User: The only histidine in UPF0235 protein BG844_16070, from Actinomycetes, sits in a loop at the site where my nanobody is modelled to bind. What holds the pair together?

Target: MAKRRVSSSESGVTAPASGGPAASGSGDCSVAVRVRPGAGRNRVGGRYDGRHGPALIVAVAAPAVDGKATEAVRRALAEALGVRPGAVTLKVGATSRDKVFTVAGDVGPRLGELRDGTA

Starting nanobody: EVQLVESGGGLVQPGGSLTLSCAASGFTVSTVFMAWYRQAPGKKRELVAFIDSKGSIGYMDSVKGRFTISRDNAKNSVYLQMNSLRAEDTAVYYCAAFWEGRDLGSWGQGTLVTVSS

The predicted pose of the binder on its target:
């Protein structure tokens, strides 16, 4: 019974081309966000240089309750970055317009397009 | 009394390496969102790397593959290993702690890193 096999070619690999710097947390990304009130549809795009560095502007309808704004921002961010809502977690700024979310997934290129406007 | 004390900054040549340390007291580093920020002269502060209470780690794009954040719970400290340093990495580096979901955090005084030939 001599199977050895490396079988599935799925690697689940971190993707280190060479080892050293594979240190990023497997695709987690920090996303600084500046929340703006909006009317009507949500909008994601643009740059604001805030207290956490370059931030992506997210405009959402501004309910009277801060928790509702945070959830609206989280969903709008997930949609714009092309990830599921569960991949986006608030880490800083529950009652602030300057927020930091973490995002599971390699969203750096898409974040750059949305924040810095290369599209 | 919460304190964060950075150390390990200094002058280093391009391509060189440096390790920053952040010793924390008054709280446990493994229970909060810990981050390194930097501020270059004339620029706004930016988040460089983080490690959260669940051990999730991330980096800004320009340092991915060169910088590594780590946490030593026994010493209640966080580190930033910086390799392949470039002139644009020159900045004051700050250690910061944020309690998840809160606006207020604690900051160290910073440690200067200068990358110059």
């Amino acid at each position: 019974m001599a199977k050895r096999r490396v079988s599935s070619s799925e690697s689940g690999v971190t993707a280190p081309a060479s080892g050293g710097p594979a240190a990023s947390g497997s695709g987690d990304c920090s996303v600084a966000v500046r929340v703006r009130p909006g009317a009507g549809r949500n909008r994601v795009g643009g740059r604001y240089d805030g207290r956490h560095g370059p931030a992506l502007i997210v405009a959402v309808a501004a309910p009277a309750v801060d928790g509702k704004a945070t959830e609206a921002v989280r969903r709008a961010l997930a949609e714009a970055l092309g990830v599921r809502p569960g991949a986006v977690t608030l880490k800083v700024g529950a009652t602030s317009r300057d927020k930091v979310f973490t995002v599971a997934g390699d969203v750096g290129p898409r974040l750059g397009e949305l924040r810095d406007g290369t599209a | 009394e919460v304190q964060l004390v950075e150390s390990g900054g200094g002058l280093v040549q391009p391509g060189g390496s440096l390790t920053l340390s952040c010793a924390a007291s008054g709280f446990t580093v493994s229970t909060v969102f810990m981050a390194w920020y930097r501020q270059a002269p004339g620029k706004k502060r930016e988040l460089v790397a983080f490690i959260d209470s669940k051990g999730s780690i991330g980096y800004m794009d320009s340092v991915k593959g060169r910088f590594t954040i780590s946490r030593d719970n026994a010493k209640n400290s966080v580190y930033l290993q910086m390799n392949s340093l470039r002139a644009e990495d020159t900045a004051v580096y700050y250690c910061a702690a944020f309690w998840e979901g809160r606006d207020l955090g604690s900051w160290g005084q910073g440690t200067l890193v200068t990358v110059s030939s």

Model: The structures and outcomes here all come from computation, and none has been checked by experiment. Numbering runs sequentially along each chain, not by an antibody scheme.

That histidine, His52, packs against and hydrogen-bonds to the binder's framework Tyr37. On a target strand, Lys91 forms salt bridges with the binder's Asp52 and Glu100, while neighbouring Val92 meets the binder's Phe33 and Phe98. Each mutant is compared with the incumbent, the best design so far.

User: Is S56Y beneficial, detrimental or neutral?

Model: Detrimental, by prediction. Ser56 in CDR2 rests against the target's Asp28 and hydrogen-bonds to it. The mutant has no reliable pose, but tyrosine plausibly holds its hydroxyl too far out to keep that bond.

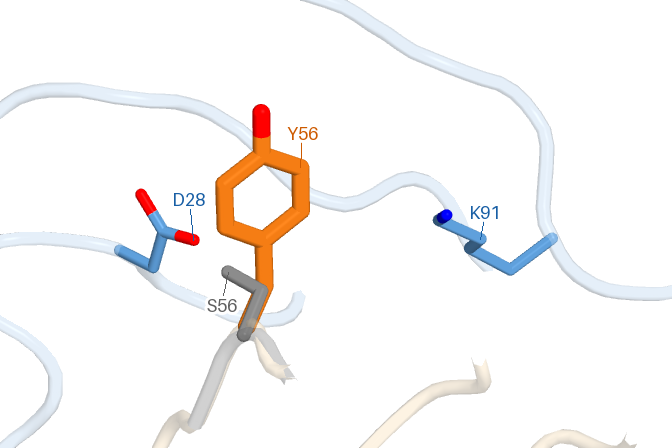
S56Y beside the target's Asp28 and Lys91, with the old side chain gray, the new one orange and target residues blue. Here and below, any dashes link polar atoms that lie close in one sampled model; the text counts only contacts that most of the models share.

User: How would D103T change engagement with the target?

Model: It is expected to weaken engagement. Asp103 in CDR3 lies against the target's Gly93, Thr95 and Ser96, hydrogen-bonding to the Thr95 side chain and the backbone of Ala94 and Thr95. The mutant cannot be placed confidently; threonine may be a poor substitute for a carboxylate that accepts these bonds.

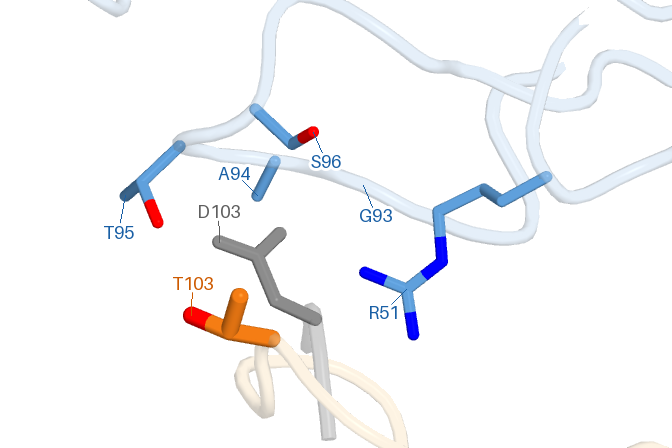
D103T with the target's Arg51 and Gly93 through Ser96.

User: In which direction does D103E push binding?

Model: Downward, in the model, with no dependable pose. Glutamate keeps the charge but adds a methylene, which suggests that the target loop needs aspartate's short reach and that charge alone is insufficient.

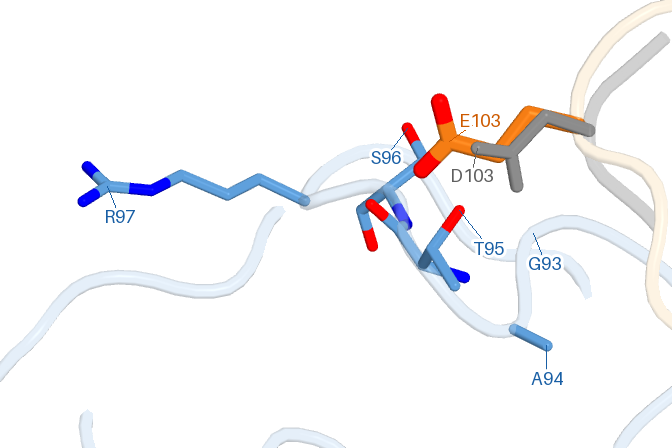
D103E with the target's Gly93 through Arg97.

User: Is G58L worse at binding than the incumbent?

Model: Yes, it is predicted to be worse. Gly58 in CDR2 only grazes the target's Asp28. There may be no room for a leucine, though the mutant's placement is too uncertain to show a clash.

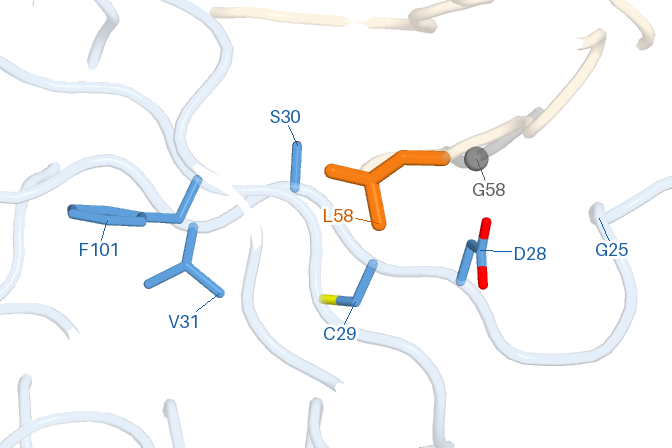
G58L near the target's Asp28, Cys29 and Ser30.

User: Would R102Y make a stronger or weaker binder?

Model: Weaker, as modelled. Arg102 in CDR3 makes only glancing contact with the target's Gly93, and the mutant has no clear pose, so the contacts do not explain the loss.

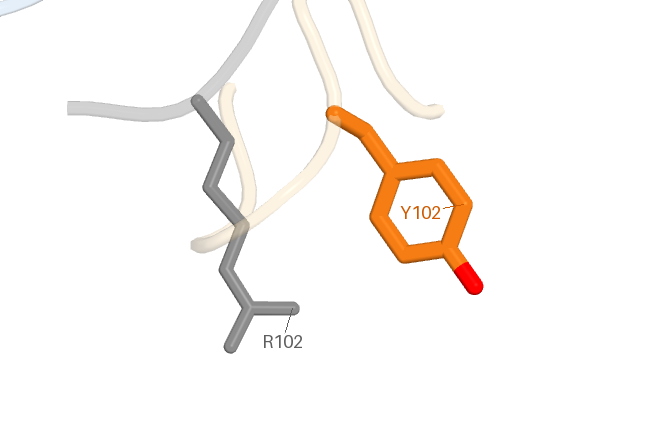
R102Y, with no target residue close enough to be drawn.

User: What is the expected outcome of D103V relative to the incumbent?

Model: Binding is likely impaired. Valine's side chain cannot make aspartate's hydrogen bonds to the target's Ala94 and Thr95, which may be why no convincing pose emerges. The starting design remains the incumbent.

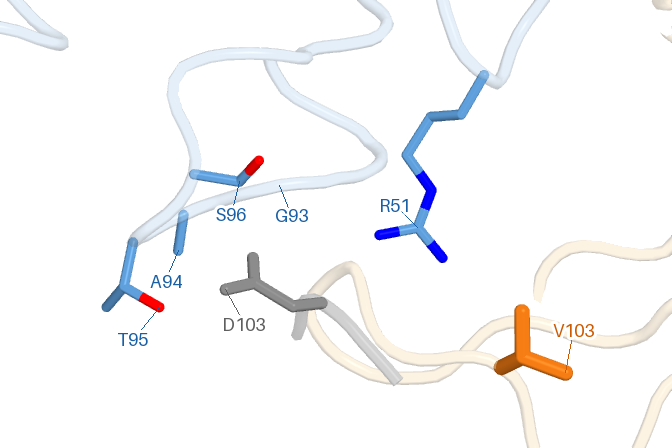
D103V with the target's Arg51 and Gly93 through Ser96.

User: Which label fits Y59F: beneficial, detrimental or neutral?

Model: Beneficial, as computed. Tyr59 in CDR2 has no steady target contact, and phenylalanine, lacking the hydroxyl, just brushes the target's Asp28. The pose shifts, however, and backbone hydrogen bonds appear between binder Ile57 and target Asp28, and between binder Gly101 and target Gly93. The gain probably comes from this reseating. Y59F is carried forward.

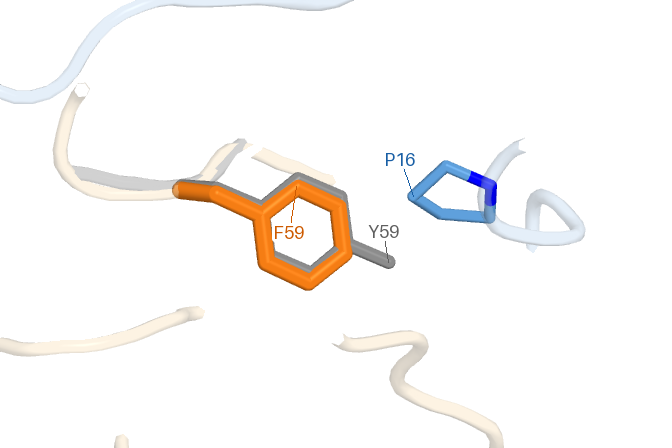
Y59F with the target's Pro16.

User: On this new incumbent, what does D103T do to engagement?

Model: It greatly weakens predicted engagement. Asp103 still hydrogen-bonds to the target's Ala94 and Thr95 after the shift, and threonine again leaves the pose unresolved. The added backbone bonds apparently cannot compensate.

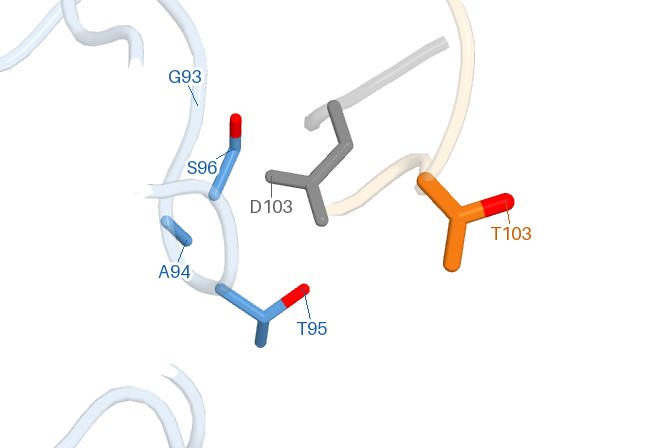
D103T with the target's Gly93, Ala94, Thr95 and Ser96.

User: Which way do F33Q and G55L together push binding?

Model: Sharply downward, by prediction. Phe33 in CDR1 covers the target's Lys91, Val92 and Thr102, while Gly55 in CDR2 skims the target's Ser18 and Gly19. Glutamine could sacrifice nonpolar packing and leucine could strain the CDR2 turn, but there is no trustworthy pose, and neither change can be blamed alone.

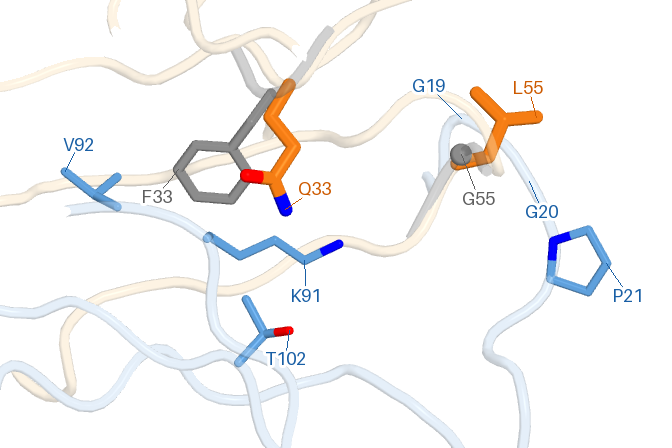
F33Q and G55L with the target's Gly19 through Pro21, Lys91, Val92 and Thr102.

User: Does R102W bind worse than the incumbent?

Model: Yes, far worse in the model. Arg102 now shares a backbone hydrogen bond with the target's Gly93. Tryptophan, like tyrosine earlier, gives no settled pose, so a bulky ring may disturb the shape of CDR3.

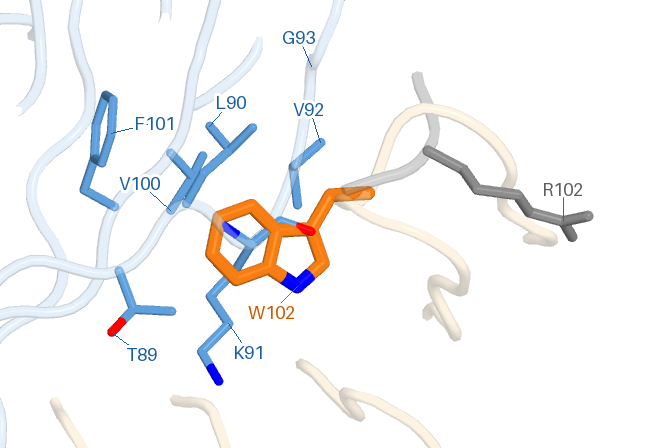
R102W with the target's Thr89 through Gly93, Val100 and Phe101.

User: Would you call the I51N mutant stronger or weaker?

Model: Much weaker, as predicted. Ile51 in CDR2 has no lasting contact with the target, so the interface offers no direct explanation. This position usually faces a nanobody's core, where a polar asparagine could undermine support for the loop.

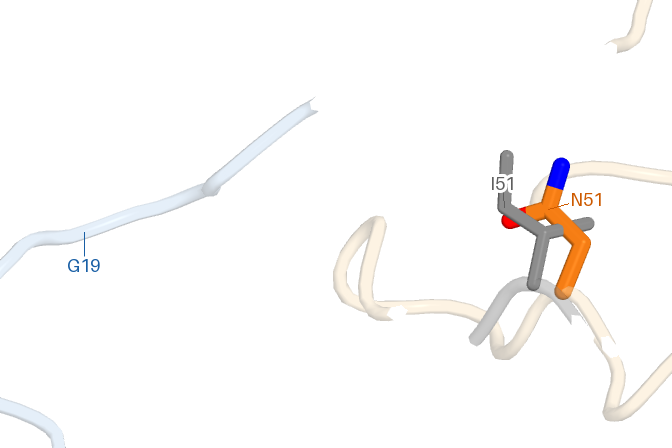
I51N with the target's Gly19.

User: Report the expected outcome of G101S against the incumbent.

Model: Likely severely impaired. Gly101 in CDR3 makes backbone hydrogen bonds with the target's Lys91, Gly93 and Ala94. The mutant's pose is uncertain, but such a close approach may require glycine's flexibility and lack of a side chain.

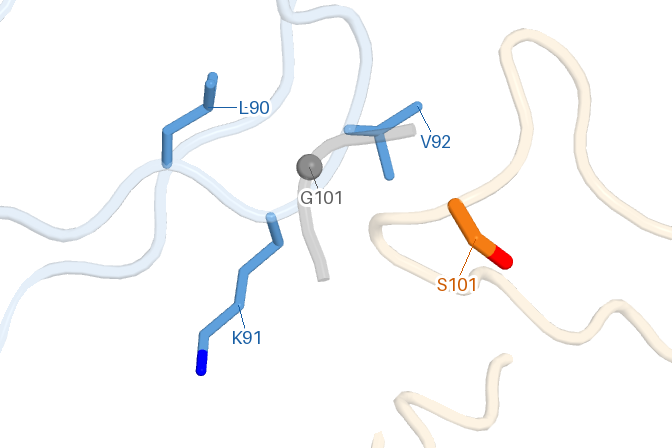
G101S with the target's Leu90, Lys91 and Val92.

User: Are F33L and I57T together beneficial, detrimental or neutral?

Model: Beneficial, according to the prediction. Leu33 keeps phenylalanine's packing against the target's Lys91 and Val92 but not Thr102. In CDR2, Thr57 gives up isoleucine's backbone bond to the target's Asp28 and only lightly touches that residue, Ser26 and Thr102.

The pose shifts. Binder Phe50 trades the target's Asp28 and Ser30 for Lys91, binder Phe59 gains a backbone bond with target Ser30, and binder Gly101 loses its bond with target Lys91. CDR2 may fit the target strand better overall, though neither change can be credited separately. Both join Y59F in the incumbent.

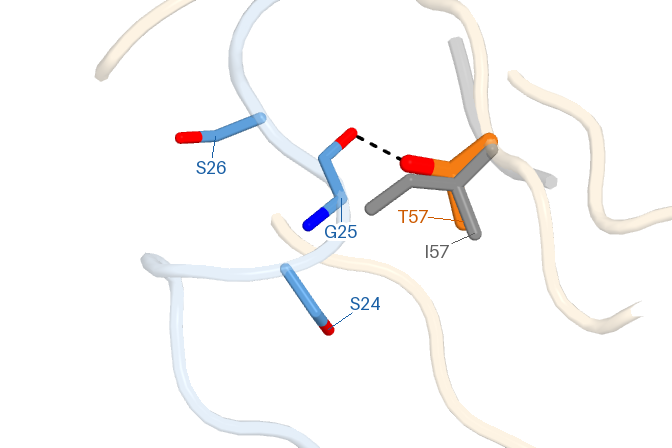
I57T with the target's Ser24, Gly25 and Ser26.

User: How would G58L with D103Y alter engagement?

Model: It is expected to weaken engagement greatly. Binder Gly58 lies just within reach of the target's Asp28, Ser30 and Thr102, while binder Asp103 hydrogen-bonds to the target's Arg51 and Thr95 and presses against Thr95 and Ser96. No firm pose results. Leucine already fares poorly alone, and losing the carboxylate may add to the damage.

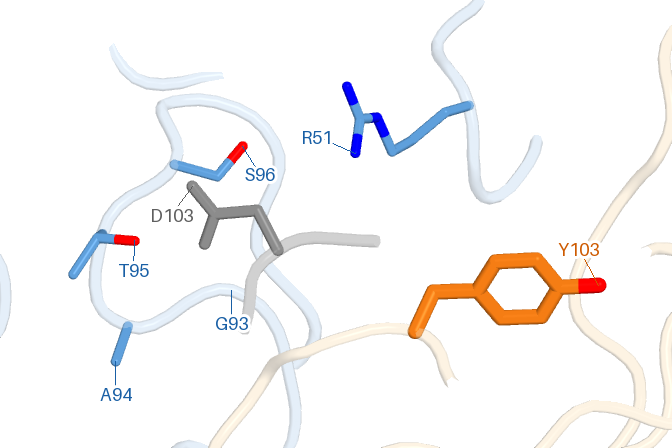
D103Y with the target's Arg51 and Gly93 through Ser96.

User: In which direction does F59Y move binding?

Model: Downward, as computed. Tyrosine keeps Phe59's backbone bonds to the target's Asp28 and Ser30 but loses its packing against Ser26. The pose shifts, and binder Asp103 stops packing against target Ser96. This agrees with the earlier comparison: a hydroxyl on this ring seems to favor a poorer seating.

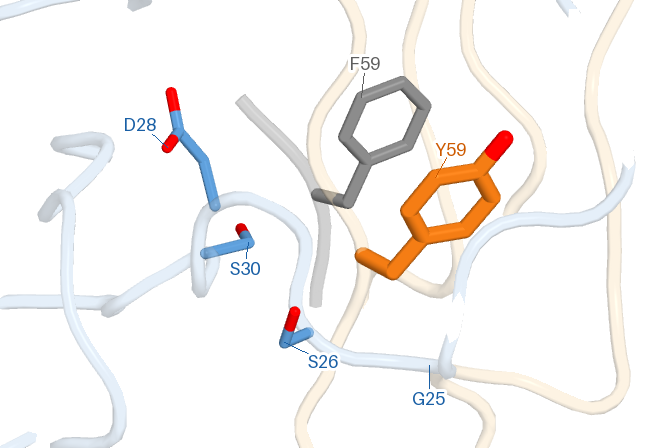
F59Y with the target's Gly25, Ser26, Asp28 and Ser30.

User: Is F59R worse at binding than the incumbent?

Model: No, it is predicted to be better. Arg59 retains the backbone bonds to the target's Asp28 and Ser30, packs against Cys29 instead of Ser26, and adds a hydrogen bond to the Gly27 backbone. As the pose shifts, the binder's framework Lys64 gains a salt bridge with target Asp106. A long, flexible donor plausibly reaches a carbonyl that neither ring engages. F59R is kept.

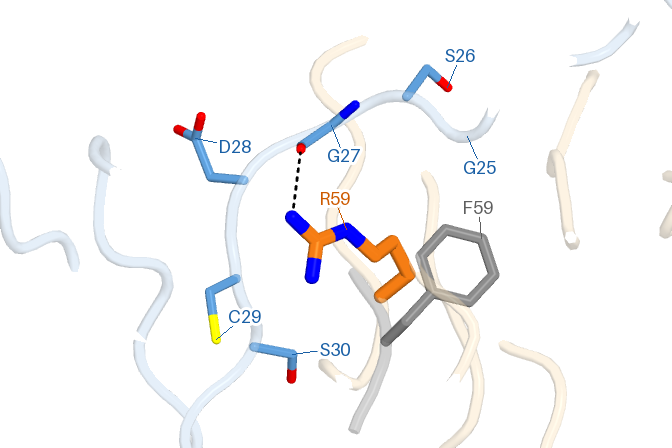
F59R with the target's Gly25 through Ser30.

User: Would D52K with S56W give a stronger or weaker binder?

Model: Far weaker, in the model. Asp52 in CDR2 forms a salt bridge with the target's Lys91, which binder Ser56 scarcely touches. Lysine would turn that attraction into repulsion, and tryptophan may crowd the site. The mutant has no reliable pose, and the two effects cannot be separated.

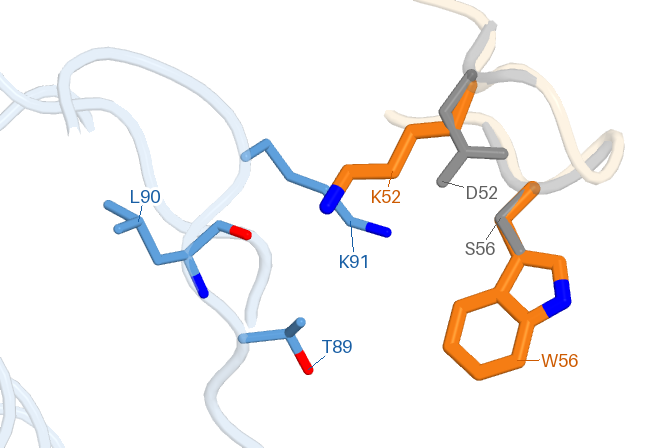
D52K and S56W with the target's Thr89, Leu90 and Lys91.

User: What binding outcome do you expect for D103V against this incumbent?

Model: Likely heavily impaired. Asp103 now hydrogen-bonds to the target's Thr95 and the backbone of Ala94 and Ser96, while its own backbone bonds to target Arg51. Valine again yields no well-defined complex, presumably because a nonpolar side chain leaves the loop's polar groups unsatisfied.

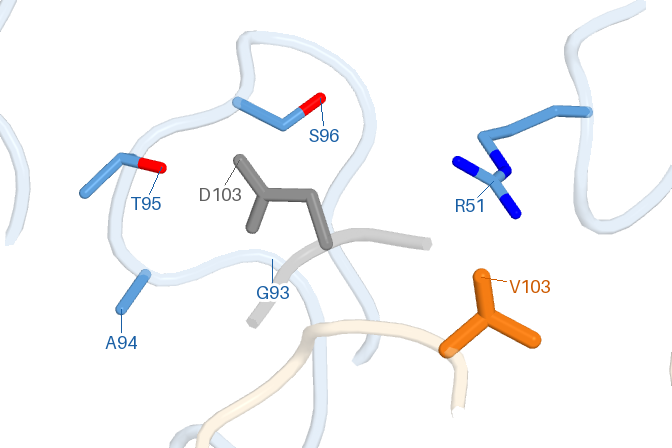
D103V beside the target's Arg51, Gly93, Ala94, Thr95 and Ser96.

User: Which design ranks best overall?

Model: The one carrying F33L, I57T and Y59R, whose predicted binding is far better than the start's and whose interface is modelled with confidence.

Its sequence: EVQLVESGGGLVQPGGSLTLSCAASGFTVSTVLMAWYRQAPGKKRELVAFIDSKGSTGRMDSVKGRFTISRDNAKNSVYLQMNSLRAEDTAVYYCAAFWEGRDLGSWGQGTLVTVSS

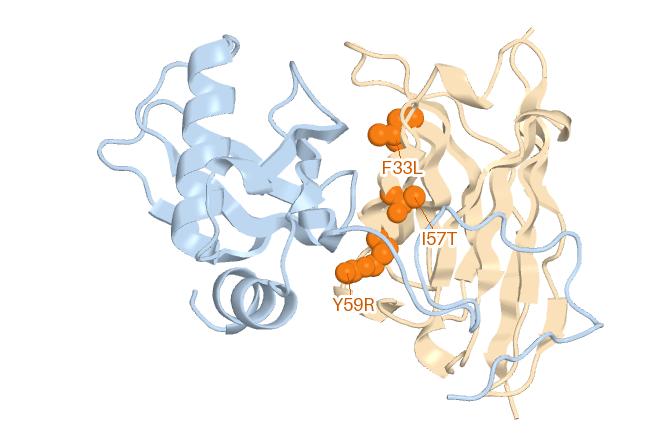
The whole final complex, with the target pale blue, the binder pale orange and side chains that differ from the start as orange spheres.

User: What does this target want from a binder?

Model: The predictions favor a binder that satisfies exposed target backbone. Binder position 103 needs aspartate's short carboxylate for the target's Gly93 to Ser96 loop. Binder Thr57 and Arg59 pair with the target's Asp28 to Ser30 strand, and at 59 arginine ranks above phenylalanine, which ranks above tyrosine.

Around the target's Lys91 and Val92, the favored design offers nonpolar Leu33, Phe50 and Phe98, with acidic Asp52 for the lysine's charge. Its framework Tyr37 and Lys64 meet the target's His52 and Asp106, respectively, although no mutant probes them.

The predictions argue against replacing the binder's Asp103, even with glutamate, enlarging Gly58 or Gly101, putting aromatic rings at 56 or 102, or making Ile51 polar. Less certainly, because the changes come in pairs, they also disfavor glutamine at 33, leucine at 55 and a positive charge at 52.